Mutations in a minibinder against RNA polymerase subunit sigma-70

A tryptophan on a helix is the most distinctive residue of this site on RNA polymerase subunit sigma-70 from Bacteroidota. The site also offers tyrosines, aliphatic side chains, an acidic stretch and several arginines.

Target sequence: MDIAEYKKTIVALRPTLIAVANRITRNSEDAEDVVQDVCLKIWHRRDEVVRYENVEAYCVTMTKNLSIDKLRTRRPVSDEDGLVGKTDNERLPDELLEEEDSNEAIRRIIASLPPLQQRIFQLKDLEGYETEEIVEITGIAAEAVRNNLSRARKRLRELYLAYHHIKEKKA

Starting design, a minibinder of 67 residues: NKAREEYALLKIELRILFEGLVERYRAKIRRAKSPEERKEILKELLGKKKDYRKFIKSLKEEYERSQ

A model of the two together, with the target as the first chain:
Amino acid sequence: MDIAEYKKTIVALRPTLIAVANRITRNSEDAEDVVQDVCLKIWHRRDEVVRYENVEAYCVTMTKNLSIDKLRTRRPVSDEDGLVGKTDNERLPDELLEEEDSNEAIRRIIASLPPLQQRIFQLKDLEGYETEEIVEITGIAAEAVRNNLSRARKRLRELYLAYHHIKEKKA
Amino acid sequence: NKAREEYALLKIELRILFEGLVERYRAKIRRAKSPEERKEILKELLGKKKDYRKFIKSLKEEYERSQ
Repeated sequence: MDIAEYKKTIVALRPTLIAVANRITRNSEDAEDVVQDVCLKIWHRRDEVVRYENVEAYCVTMTKNLSIDKLRTRRPVSDEDGLVGKTDNERLPDELLEEEDSNEAIRRIIASLPPLQQRIFQLKDLEGYETEEIVEITGIAAEAVRNNLSRARKRLRELYLAYHHIKEKKA
Repeated sequence: NKAREEYALLKIELRILFEGLVERYRAKIRRAKSPEERKEILKELLGKKKDYRKFIKSLKEEYERSQ
């Protein structure tokens, strides 16, 4: 499984895996944590995963097992967390958007950032430079680099969630 | 180059999802009822950040190998 196939697989399955994890953990925060762990494990097993006839069933089984493990290590959850998780998290934002629509949304979201935030995000999160290196490259003080990076990451997430929420309502 | 673009778009999406995890842990810290609980949640968050960095490094190594 190459990077493009991995990306497509994770995008297609994430809503299903979240729903499965929510039903077992009864806690939306735990469900997100479980699905994040599943995504990491799918990457590590990517050559095995491509050989299964039903990749979805494999990922669902892994999600169930990790959700059960989460319950065994967790102290008794409050009834409020369980109720909220069950009620609010049975339907996640539709992340089953077509790959081209999602790619276009991400490109537009990046392009909408203030130029300095966009450049600092690119240097740090896409090209992997450390803050000290970004200071040397840009001449921008380390505190300003960190602040612009924090703003960029927060804004990207806000726009990403808004885009998927709007697409969900139009369906 | 299409492979380079797919790799960049994946990293952006993974970063966005990881920011959700960070916000979830920050909310847990705000709800913590003792300094000891707060320290445990922070330690857990730092472990998640380390796991994310290792994952991104592994992804980079695979991309470079495929070029």

Nothing is measured in a laboratory: the structures and the effect of every mutation are computed predictions.

At the start, the binder's second helix rests F55, L59 and E62 against that tryptophan, target W43. Its first helix sets L9, I12 and I16 against a surface that includes target I106, F121, L126, L156 and Y160. Each step mutates the best binder so far, called the working design, and is compared with it. Only improvements are carried forward.

Step 1, K28->R, leaves predicted binding about the same. The lysine only grazes target E29 and D30, while the arginine lies near the like charge of target R74 and finds no acidic partner.

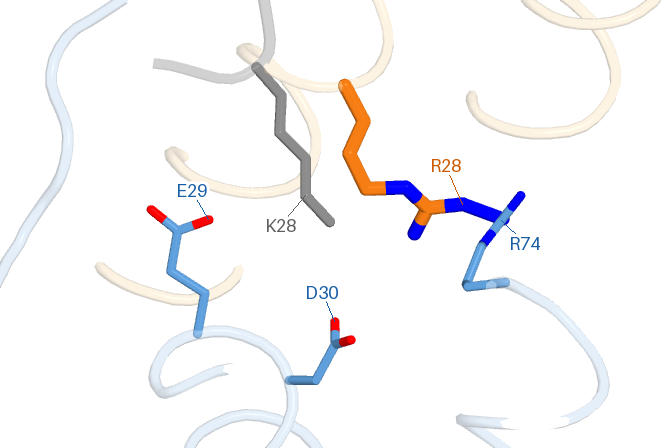
K28->R, with the old side chain in gray, the new one in orange and target E29, D30 and R74 in blue. Each close-up shows one of several predicted models, with close polar atoms joined by dashes; only those that persist from model to model count as bonds in the text.

Step 2 combines E13->N with G20->Y and is predicted to diminish binding. E13 lies against target I106 and hydrogen-bonds to target Y160, while G20 just reaches target R157. The variant cannot be placed reliably, so either the shorter asparagine or the bulky tyrosine could be responsible.

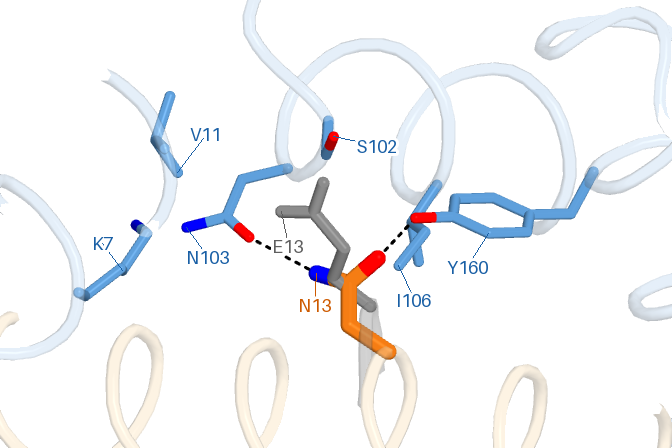
E13->N with target S102, N103, I106 and Y160.

In step 3, E62->Q, the modelled interaction gets weaker. The glutamate rests on target W43 and forms a salt bridge with target R46. Glutamine keeps the shape without the charge, but its contacts are unknown because the binding arrangement becomes uncertain.

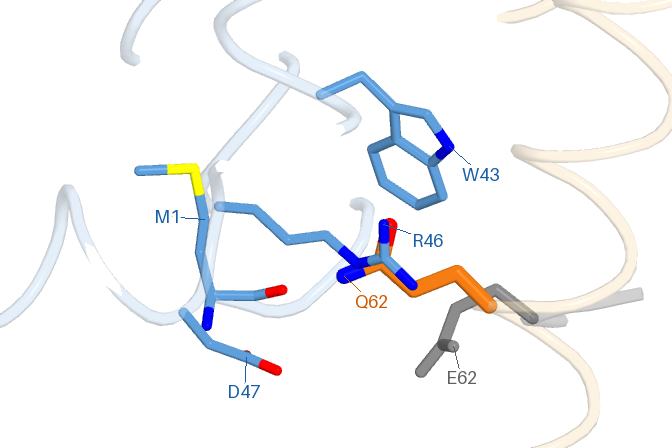
E62->Q laid onto the earlier pose, with target W43, R46 and D47.

Step 4, E62->S, is neutral in the calculation. Serine still touches target W43 but gives up the salt bridge. That bridge therefore seems dispensable, and loss of charge alone does not explain the glutamine result.

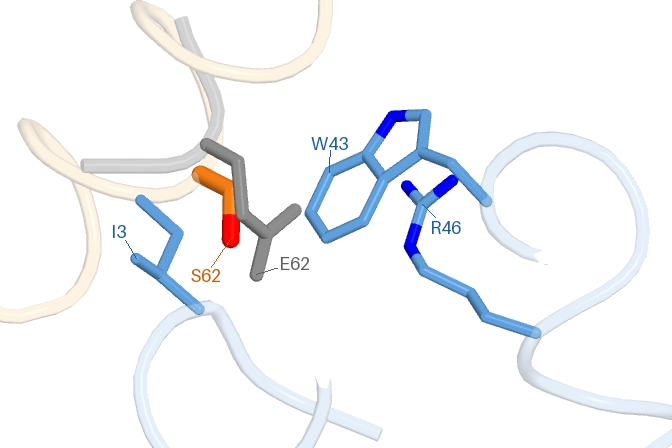
E62->S with target I3, W43 and R46.

Step 5, L9->Y with K48->H, is disfavored by the calculation. L9 fits among target N103, I106 and R107, and K48 pairs with target D37. No dependable pose emerges for the variant. A crowding ring and a lost charge pair are both plausible causes, and the step cannot separate them.

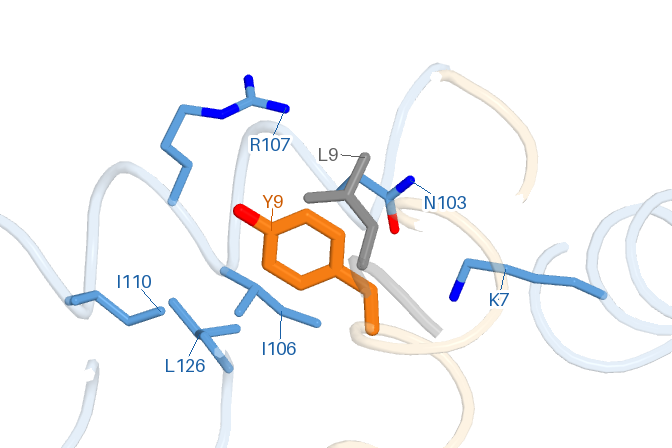
L9->Y with target N103, I106, R107 and I110.

Step 6, E19->D, is predicted to boost binding. The glutamate forms a salt bridge with target R153, whereas the shorter aspartate hydrogen-bonds to target N103 in a shifted pose. Binder E5 switches from target R107 to R157, and binder R4 meets target L161. The gain may come from this wider rearrangement, and D19 enters the working design.

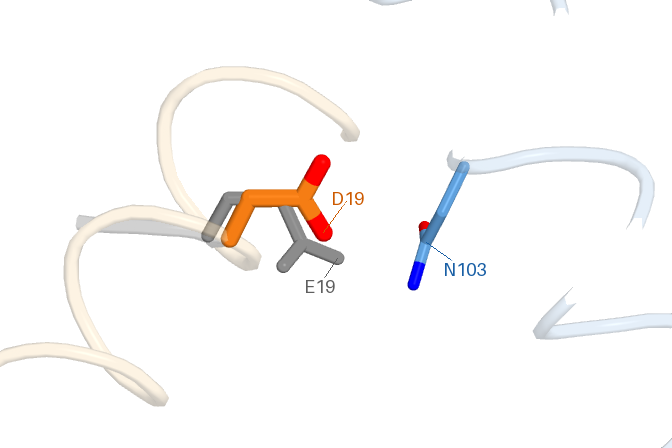
E19->D with target N103, the old binder laid onto the new pose.

In step 7, K11->L with F55->R, the modelled interaction gets much weaker. In the working design, K11 hydrogen-bonds to target Y160, and F55 nestles among target Y6, L40 and W43. The variant has no reliable placement. Leucine cannot make that bond, and arginine brings charge to a hydrophobic patch, so both may contribute.

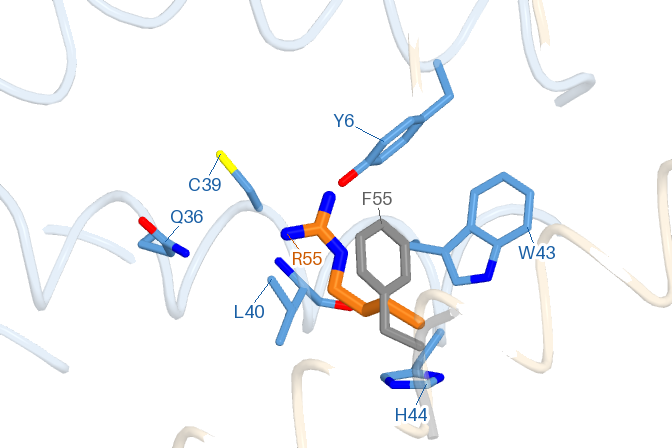
F55->R laid onto the earlier pose, with target Y6, L40 and W43.

Step 8, L10->Y, is predicted to diminish binding. Leucine touches target I3 and K7, and tyrosine adds target Y6. The binder moves, however, returning E5 to target R107 and separating R4 from target L161. The larger ring may fit only at the cost of how the helix sits.

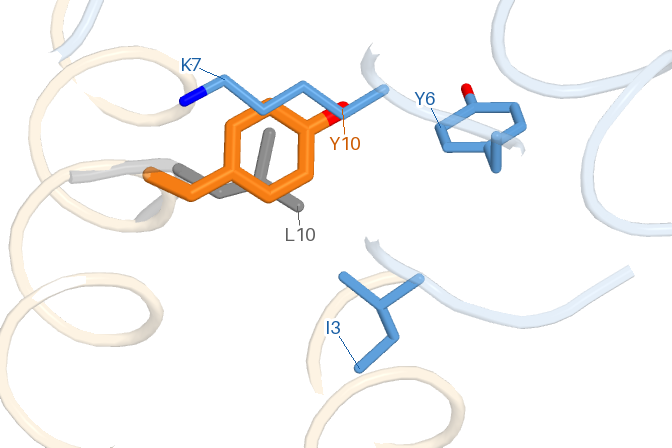
L10->Y with target I3, Y6 and K7, the old binder laid onto the new pose.

Step 9, L17->H, is favored by the calculation. Leucine contributes only a backbone hydrogen bond to target Q36, while histidine lies against target R14 and Y160 and hydrogen-bonds to both. A polar ring seems to suit these partners. The pose shifts too, bringing binder A8 onto target L126 and binder E5 back to target R107. The working design now carries H17 and D19.

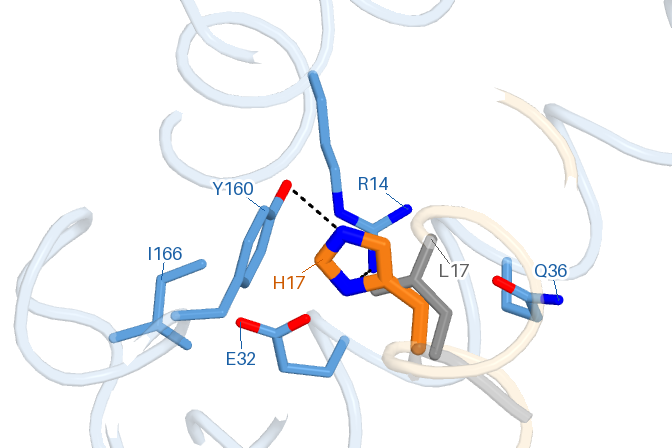
L17->H with target R14, Q36 and Y160, the old binder laid onto the new pose.

Step 10, K28->A, makes little predicted difference. In the current pose, K28 forms salt bridges with target D30 and D33 but also lies near the positive target K70. Alanine makes no lasting contact. Lost attraction may be offset by relieved repulsion and new hydrogen bonds elsewhere, and K28 stays.

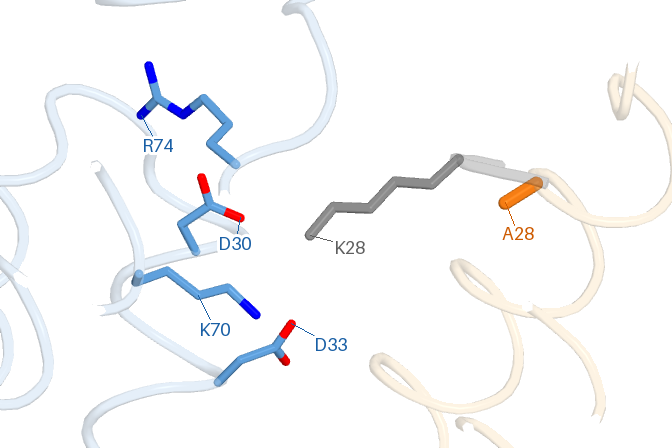
K28->A with target D30, D33 and K70.

Step 11 applies L10->Y to the updated working design, and the modelled interaction gets much weaker. Leucine here touches only target K7, while tyrosine also reaches target Y6 and V11. Further along the helix, H17 no longer rests on target R14, L21 leaves target Q36, and K28 loses target D30. As in step 8, added bulk appears to cost contacts elsewhere.

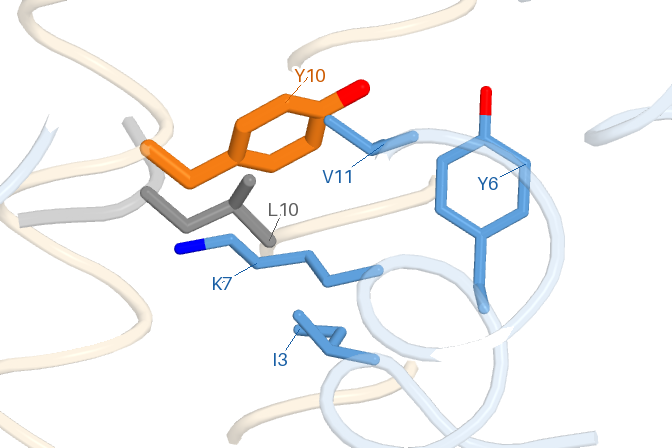
L10->Y with target Y6, K7 and V11.

With E23->D in step 12, computed binding is essentially unchanged. Both acids form a salt bridge with target R157, whose flexible side chain probably accommodates either length. The working design keeps E23.

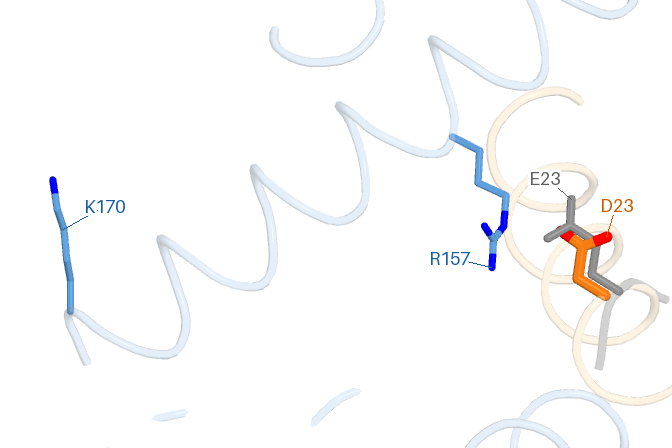
E23->D with target R157 and K170.

The calculation disfavors step 13, D51->L. Aspartate and leucine alike only skim target L40 from the second helix, so the added hydrophobic surface finds little to cover. The contacts do not explain the decline.

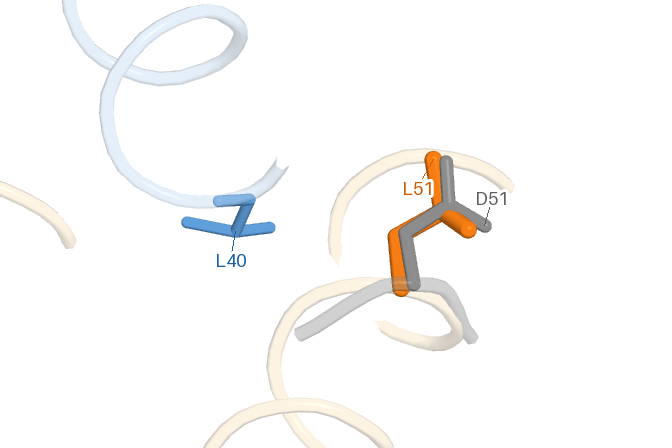
D51->L with target L40.

Step 14, R24->Q, is predicted to diminish binding sharply. Arginine lies along target E29 and E32 and forms a salt bridge with target D33. Glutamine keeps the first two contacts and hydrogen-bonds to the backbone of target E29, but the bridge disappears, the binder shifts, and K28 parts from target D30. A positive charge here probably anchors the helix to the acidic stretch.

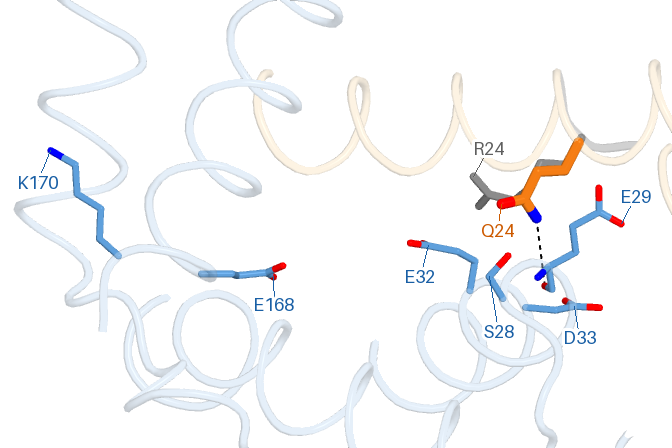
R24->Q with target E29, E32 and D33.

In step 15, L21->V with F55->L, the modelled interaction gets weaker. Valine retains the contacts of L21 with target D33 and Q36. Leucine at position 55 keeps target L40 and W43 but no longer reaches target Y6, and binder L59 loses target I3. The smaller side chains may fill the interface less well, though neither mutation is tested alone.

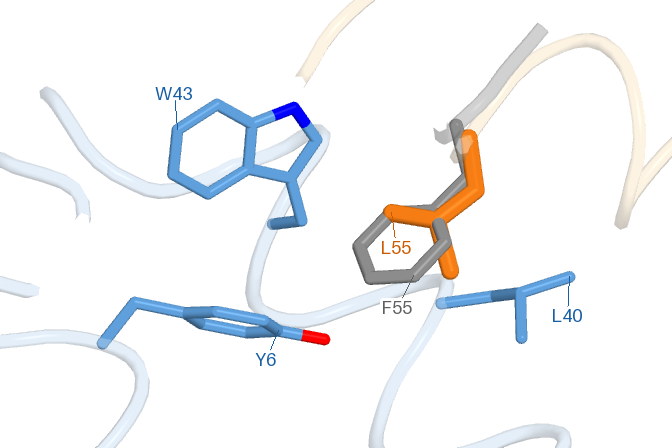
F55->L with target Y6, L40 and W43.

Step 16, H17->T, is strongly disfavored by the calculation. Threonine still touches target R14 but makes neither of the histidine's hydrogen bonds and loses target Y160 altogether. Together with step 9, this suggests that the position needs both reach and polarity.

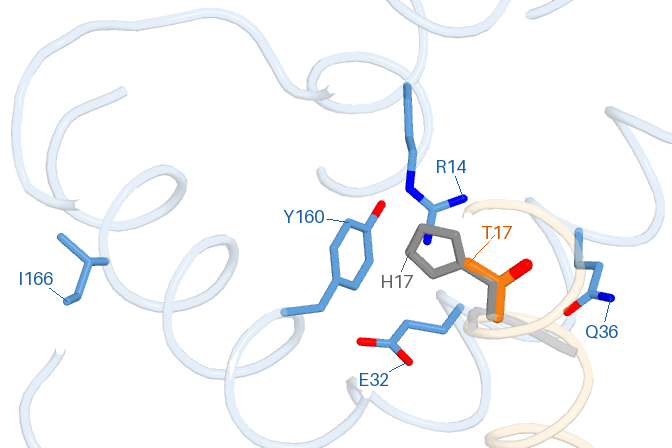
H17->T with target R14, Q36 and Y160.

Step 17, E6->D with S66->E, is predicted to boost binding. Position 6 remains peripheral, trading a glancing contact with target K7 for one with target N103. S66 has no stable partner, whereas glutamate lies against target D2 and I3 and hydrogen-bonds to the latter's backbone, despite the like charge of D2. The longer interface may explain the gain, but the two mutations are not separated. Both are kept.

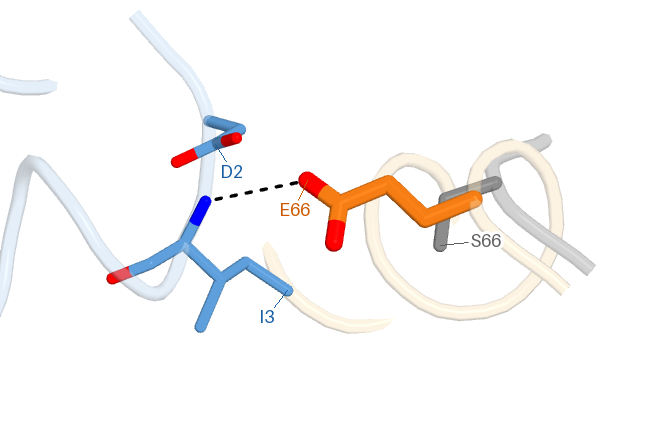
S66->E with target D2 and I3.

The best design overall carries E6->D, L17->H, E19->D and S66->E. Its predicted binding is far stronger than that of the starting design, and its interface is modelled with confidence.

Final design: NKAREDYALLKIELRIHFDGLVERYRAKIRRAKSPEERKEILKELLGKKKDYRKFIKSLKEEYEREQ

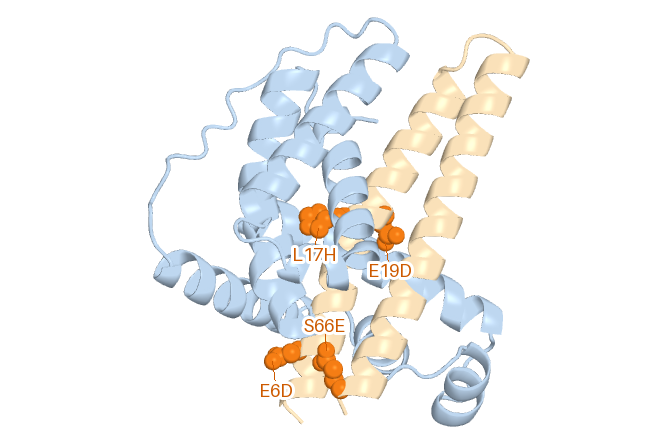
The whole final complex, with the target in pale blue, the binder in pale orange and the side chains that differ from the start as orange spheres.

The predictions favor a binder that covers two largely hydrophobic surfaces. L9, I12 and I16 meet the one around target I106, L126 and Y160, while F55 and L59 meet the one around target W43. Support for keeping leucine at 9 and an aromatic ring at 55 comes only from paired mutations, and I12, I16 and L59 are untested. The clearest preferences are polar: a histidine at 17 that hydrogen-bonds to target R14, and an arginine at 24 that pairs with target D33. Aspartate is preferred to glutamate at 19, and a glutamate at 66 reaching target I3 is favored in company with D6.

Position 28 tolerates arginine or alanine, position 23 either acid, and position 62 serine. The predictions argue against tyrosine at 10, threonine at 17, glutamine at 24 or 62, and leucine at 51. On this target, a side chain that gains local contacts can still weaken the modelled interaction when contacts elsewhere on the helix are lost.